The target was a carrier domain-containing protein from Streptomyces. Its site was a mostly helical surface, with a hydrophobic patch bordered by acidic side chains.

Target sequence: MKVSTQDQVAEVWRELLELDAVAVDQDFFELGGHSMLAVQVLYRLTEVTGVELALEDFFELGTIEEVAAELDRQRADRPAAELVFEGEL

Starting design, a 71-residue minibinder: PSREELRDYARLFIEIIRKLLRRKNLERTRKPIDTFVADIEELLEIVGDEELERAYREVYEDYRRFKRRIQ

Computed backbone of the complex, before any changes:
Amino acid sequence: MKVSTQDQVAEVWRELLELDAVAVDQDFFELGGHSMLAVQVLYRLTEVTGVELALEDFFELGTIEEVAAELDRQRADRPAAELVFEGEL
Amino acid sequence: PSREELRDYARLFIEIIRKLLRRKNLERTRKPIDTFVADIEELLEIVGDEELERAYREVYEDYRRFKRRIQ
């Protein structure tokens, strides 16, 4: 099974919050996140996904599913090149 | 973490708060903002840096306005 962006984000959440499972619609700060950990999560996400979210966007989104959706949008918008994705744009 | 590292975190937190206060979706930004404000106030007590306290005070006035708006 291929790893989705949502699965990548969930793995980062589980790893850094030290949780066995997380719901994709639970807010990072509701799960026990704090400010320094949130910064570490953002750096980890950039490393894993290759997409650098703006700090204020990350914190406004707040959940795994919203962060993953935004990462997917930025991947699609960043075709430097004129890349052709599955869909026609 | 060293005192220098704590100062770097304090600068970063002040900037994050400032940026979040400018976002339009207040329902989504309230909890992150409150969290960073609580953490920066603790951090400033440890560091005791007048320049950082002054920078935070400017952001704090904007934070007070934000809190009144969301009641």

All structures and binding changes described here were computed, not measured in the lab.

At the start, helix 1 of the binder laid Tyr9, Leu12, Phe13, Ile16 and Leu20 across the patch formed by target Met36, Val39, Leu55 and Phe59. Helix 2 covered target Phe29, Ser35 and Phe59, while binder Arg23 and Arg28 formed salt bridges with the acidic border. Each trial was built on and compared with the reference, meaning the best design so far.

## Trial 1: F13Y, I16Q, P32E

The variant carrying F13Y, I16Q and P32E showed a loss in predicted affinity. In the reference, binder Phe13 lay against target Ser35 and Met36, Ile16 against Leu55 and Phe59, and Pro32 against Phe29 and Phe59. The variant could not be placed reliably on the target. All three substitutions brought polar groups to largely nonpolar contacts, a plausible cost, though their effects could not be separated.

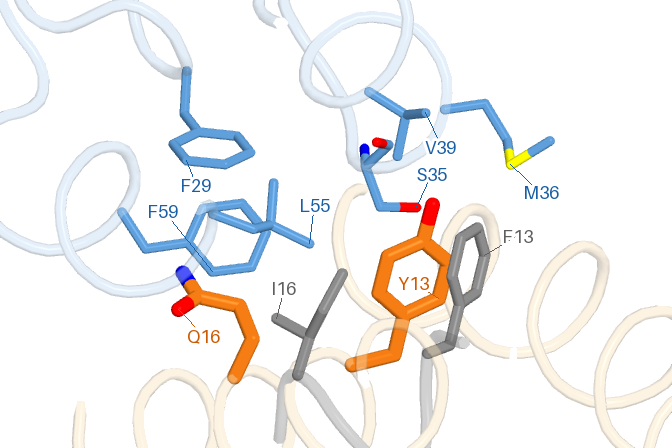
F13Y and I16Q, with old side chains in gray, new ones in orange and target residues, including Met36, Leu55 and Phe59, in blue. These views use one predicted model apiece and draw its polar contacts as dashes; the text follows the consensus of the predictions, so the two can differ.

## Trial 2: T35S

Predicted binding after T35S remained comparable, and the reference was kept. Like the threonine, the new serine on helix 2 touched target Phe29, and it added a hydrogen bond to target Ser35. Binder Lys19 gained a salt bridge and Arg28 a hydrogen bond, but binder Asp39 lost part of its hold on target Ser35, and Thr29 left target Glu60. These gains and losses may have cancelled.

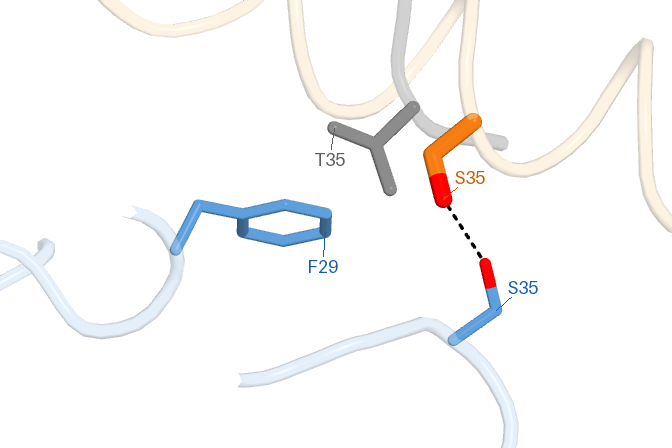
T35S beside target Phe29 and Ser35.

## Trial 3: P32L

Binding was evaluated for P32L, which was predicted to hurt it. Binder Pro32 had rested on target Phe29 and Phe59, and no dependable arrangement emerged with leucine. The compact proline ring probably fitted against these two aromatic rings in a way that a longer side chain could not.

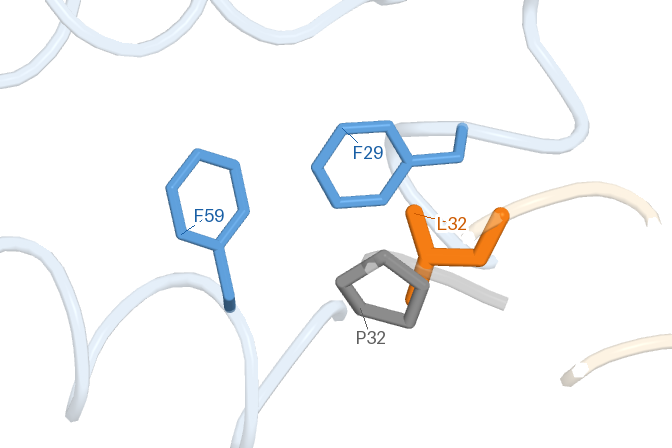
P32L with target Phe29 and Phe59.

## Trial 4: L20P, K31R, D39L

Under L20P, K31R and D39L, computed affinity went down. Binder Leu20 had contacted target Glu56 and Phe59, Lys31 had only grazed Phe29 and Glu30, and Asp39 had hydrogen-bonded to target Ser35. The variant's contacts were uncertain. Proline could have distorted helix 1, and leucine could not supply the aspartate's hydrogen bonds, but neither explanation was tested alone.

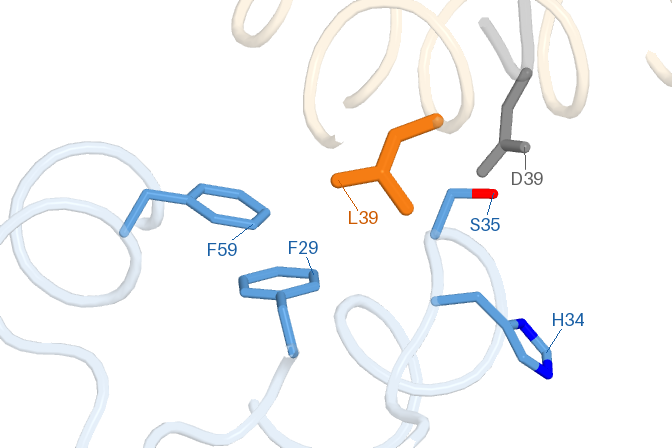
D39L near target Phe29, His34, Ser35 and Phe59.

## Trial 5: I16T

In a word, the prediction for I16T was better, and this variant became the reference. Binder Ile16 had touched target Leu55 and Phe59, whereas threonine touched Leu55 and Glu56. Nearby on helix 1, Leu12 and Phe13 now reached target Leu55, and Phe13 also reached Val39, although binder Leu20 lost target Phe59 and Thr29 lost Glu60. The smaller side chain may have let the helix settle more closely onto the patch.

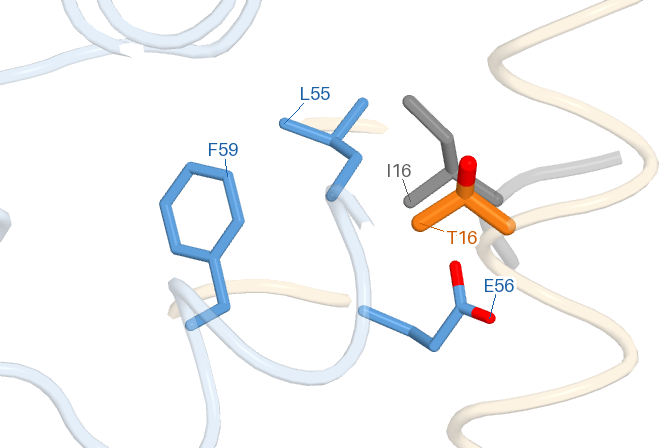
I16T with target Leu55, Glu56 and Phe59.

## Trial 6: F13M, R28F, F36Y

Binding after F13M, R28F and F36Y was predicted to be reduced. Binder Phe13 and Phe36 had shared target Ser35 and Leu55, while Arg28 had paired with target Glu66 and hydrogen-bonded to the backbone of Glu60 and Leu61. The modelled complex was too uncertain to interpret. Removal of the arginine's charge, loss of the ring at 13 or burial of a hydroxyl at 36 could each have contributed.

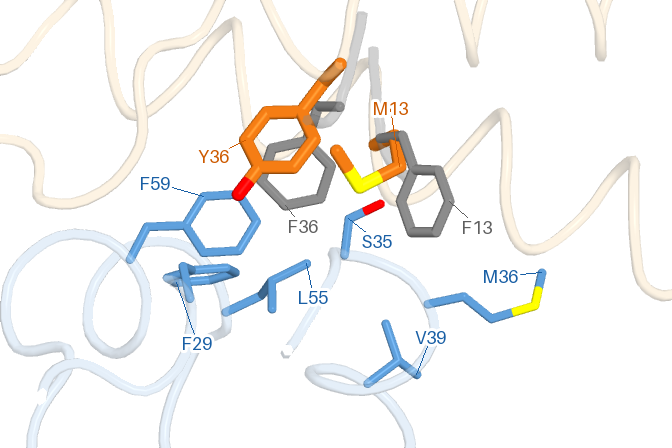
F13M and F36Y among target Ser35, Met36, Val39, Leu55 and Phe59.

## Trial 7: P1M, K31A, F36M

The variant with P1M, K31A and F36M, modelled against the target, gained affinity, and all three substitutions were carried forward. Binder Met1 only brushed target Met36, where proline had made no lasting contact, and Ala31 gave up the lysine's contact with target Phe29. Binder Met36 kept the phenylalanine's contacts with target Ser35 and Phe59 but not Leu55. Target Glu60 gained a hydrogen bond from binder Asn25 and a contact with Thr29. A flexible methionine may have eased the seating of helix 2, but no single substitution could be credited.

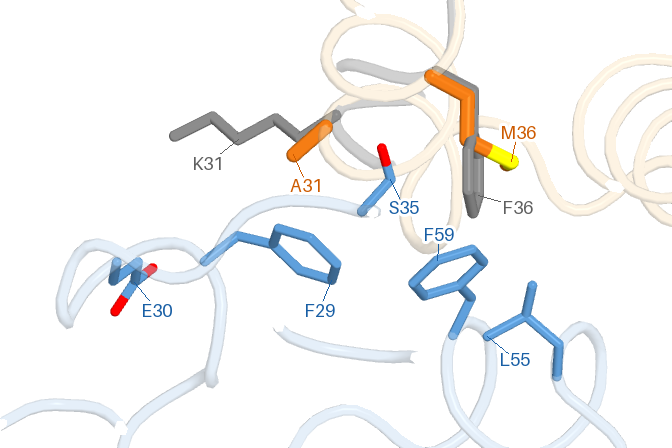
F36M and K31A with target Phe29, Glu30, Ser35, Leu55 and Phe59.

## Trial 8: T35Q

After T35Q, modelled binding stayed comparable, so the substitution was not retained. The glutamine preserved the threonine's contact with target Phe29 and extended to His34 in a target loop. That extra reach apparently added little.

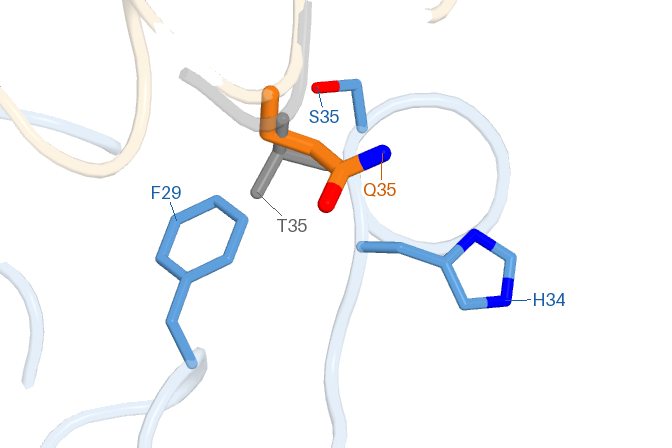
T35Q near target Phe29, His34 and Ser35.

## Trial 9: T16F

T16F was evaluated and hurt predicted binding severely. In the current reference, binder Thr16 sat among target Leu55, Glu56 and Phe59, and with phenylalanine the binder found no reliable placement. Since threonine had also outperformed isoleucine, the likeliest reading was that this position had little room for bulk.

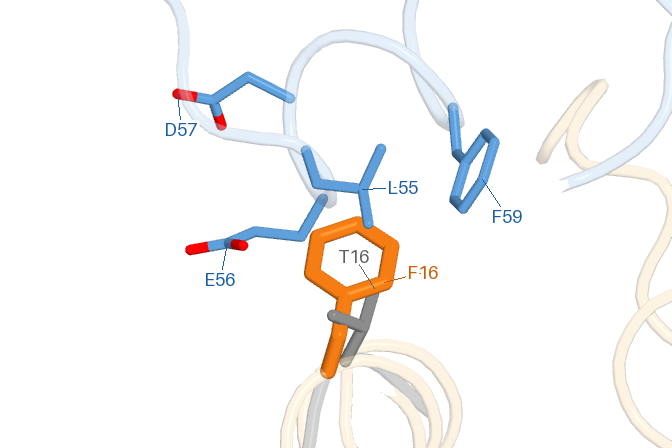
T16F laid onto the earlier design's pose, with target Leu55, Glu56, Asp57 and Phe59.

## Trial 10: T35S

Under T35S, now made on the updated reference, predicted affinity went up, and the serine was carried forward. It kept the threonine's contact with target Phe29 and added hydrogen bonds to both the side chain and the backbone of target Ser35. The backbone bond had been absent in trial 2. The substitutions adopted since then may have positioned helix 2 so that this small hydroxyl could make both.

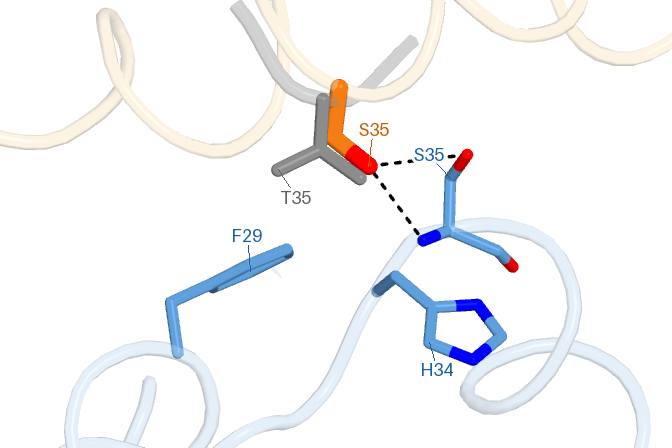
T35S with target Phe29, His34 and Ser35.

## Trial 11: K19R, L20P, M36E

Put briefly, the prediction for K19R, L20P and M36E was far worse. Binder Lys19 had formed a salt bridge with target Glu56, and binder Leu20 and Met36 had both leaned on target Phe59. The new contacts could not be assigned. A proline within helix 1 and a carboxylate against an aromatic ring seemed likelier causes than the conservative change to arginine, though none was isolated.

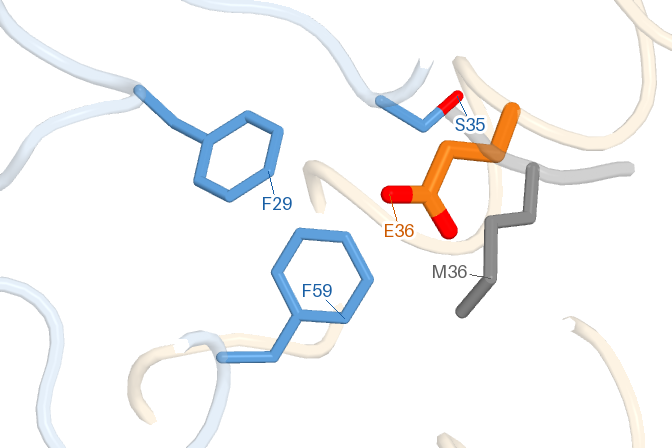
M36E laid onto the earlier design's pose, with target Phe29, Ser35 and Phe59.

## Trial 12: F13Y, L20F, R28H

After F13Y, L20F and R28H, computed binding was greatly reduced. Binder Phe13 had been surrounded by target Ser35, Met36, Val39 and Leu55, Leu20 had met Glu56 and Phe59, and Arg28 had paired with Glu66. No trustworthy complex was obtained. Added bulk at 13 and 20 may have crowded the interface, and a shorter, mostly neutral histidine was unlikely to preserve the salt bridge.

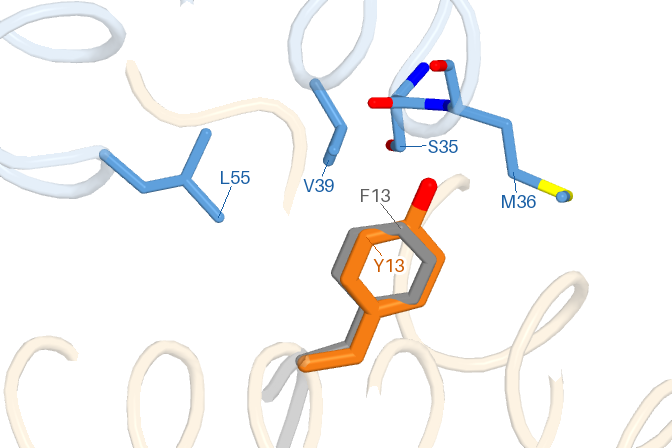
F13Y among target Ser35, Met36, Val39 and Leu55.

## Trial 13: R28K

Variant R28K showed essentially no change in predicted affinity, and the reference kept its arginine. Lysine maintained the salt bridge to target Glu66, lay against Glu60 and hydrogen-bonded to the backbone of Leu61 instead of Glu60. This suggested that either long, positively charged side chain could serve at this point on helix 2.

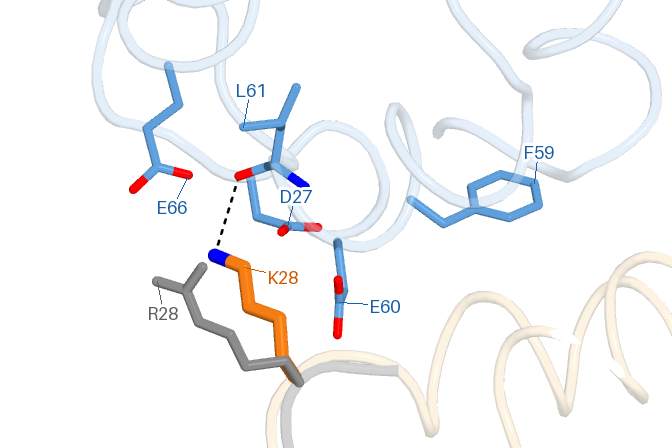
R28K near target Glu60, Leu61 and Glu66.

## Trial 14: L20F

Predicted binding after L20F deteriorated sharply. The phenylalanine retained the leucine's contacts with target Glu56 and Phe59 and added Glu60, while binder Thr29 lost its contact with Glu60. The ring may have crowded this end of helix 1, but the contacts alone did not explain so large a drop.

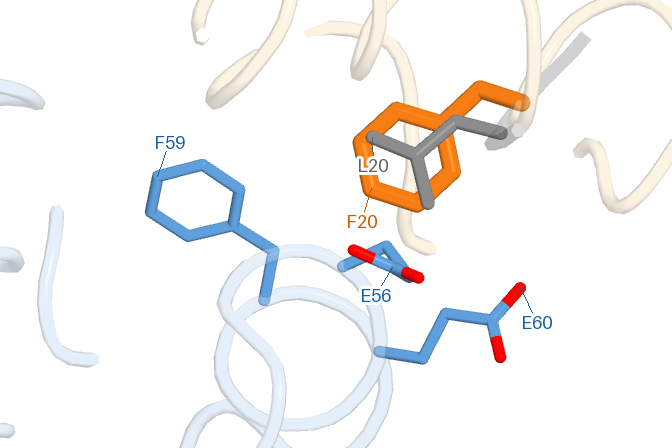
L20F with target Glu56, Phe59 and Glu60.

## Trial 15: F13S, R23Q, P32K

Binding was evaluated for F13S, R23Q and P32K, which together were predicted to hurt it badly. Binder Phe13 had covered the hydrophobic patch, Arg23 had formed salt bridges with target Asp57 and Glu60, and Pro32 had met target Phe29 and Phe59. The variant's position on the target was unresolved. Lost nonpolar surface, lost charge pairing and a long lysine in the proline's place were all plausible contributors.

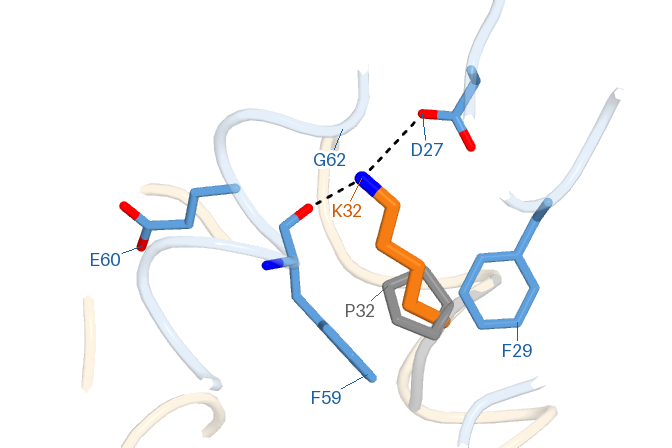
P32K near target Asp27, Phe29, Phe59 and Glu60.

## Trial 16: A10I

Under A10I, computed affinity held steady, and the reference was unchanged. Neither alanine nor isoleucine at this helix 1 position made a persistent contact with the target, which probably explained why the extra bulk mattered little.

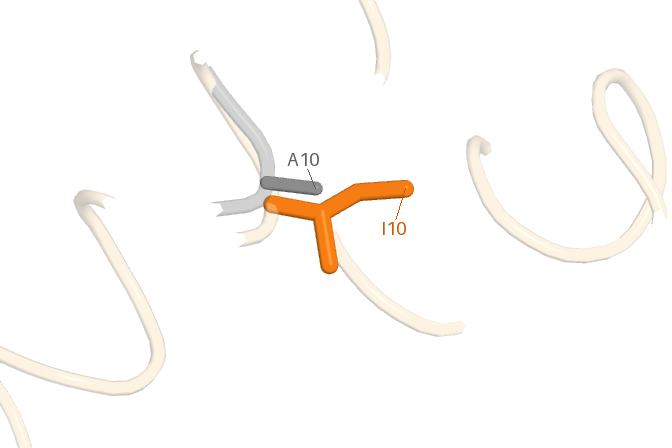
A10I, with no target residue close enough to be drawn.

## Trial 17: F13W, R23L, R28I

Summed up, F13W, R23L and R28I were far worse for predicted binding. Binder Arg23 had paired with target Asp57 and Glu60, and Arg28 with Glu66, salt bridges that nonpolar replacements could not form. Tryptophan may also have been too large for the space binder Phe13 occupied among target Met36, Val39 and Leu55. The variant had no reliable bound structure, and the loss could not be divided among its substitutions.

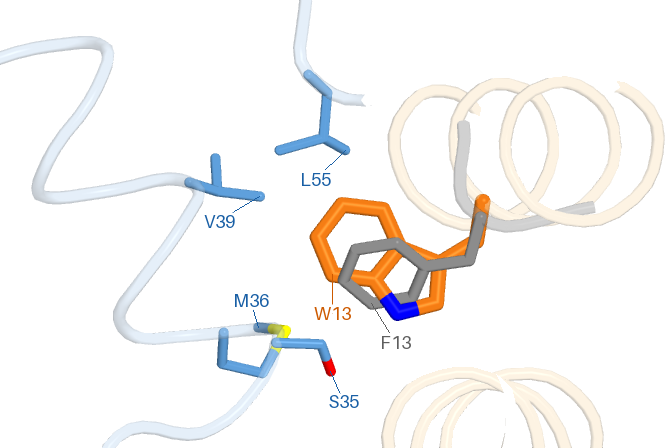
F13W with target Ser35, Met36, Val39 and Leu55.

## The final design

The best design was the one from trial 10, carrying P1M, I16T, K31A, T35S and F36M. Its predicted binding was far better than that of the starting design, and its interface was modelled with confidence.

Final sequence: MSREELRDYARLFIETIRKLLRRKNLERTRAPIDSMVADIEELLEIVGDEELERAYREVYEDYRRFKRRIQ

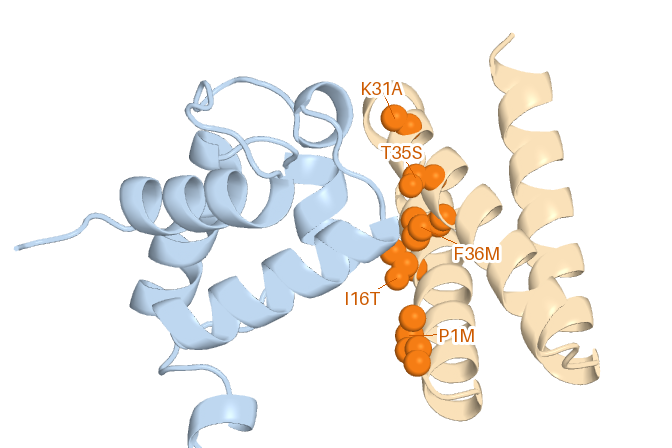
The whole final complex, with the target in pale blue, the binder in pale orange and the side chains that differ from the start as orange spheres.

## What the predictions favored

On binder helix 1, the predictions favored a closely fitted, mostly nonpolar face, with Tyr9, Leu12, Phe13 and Leu20 covering target Met36, Val39, Leu55 and Phe59. Size appeared to matter more than hydrophobicity alone: threonine was preferred to isoleucine or phenylalanine at 16, and leucine to phenylalanine at 20. Every variant that replaced Phe13 fared worse, although each also carried other substitutions.

On helix 2, they favored a compact proline at 32 against target Phe29 and Phe59. Binder Ser35 and Asp39 supplied hydrogen bonds to target Ser35, with the serine helping only in the later background. A nonpolar side chain suited binder position 36, where methionine arrived as part of a favorable group.

Along the target's acidic border, the favored design placed long, positive side chains: binder Lys19 at Glu56, Arg23 at Asp57 and Glu60, and arginine at 28 beside Glu66, where lysine did about as well. Binder Asn25 and Thr29 added contacts to target Glu60.

The clearest things to avoid were phenylalanine at binder positions 16 or 20 and leucine at 32. Combined substitutions also argued, less directly, against proline within helix 1, charges at 32 or 36, and removal of the positive charges at 23 and 28.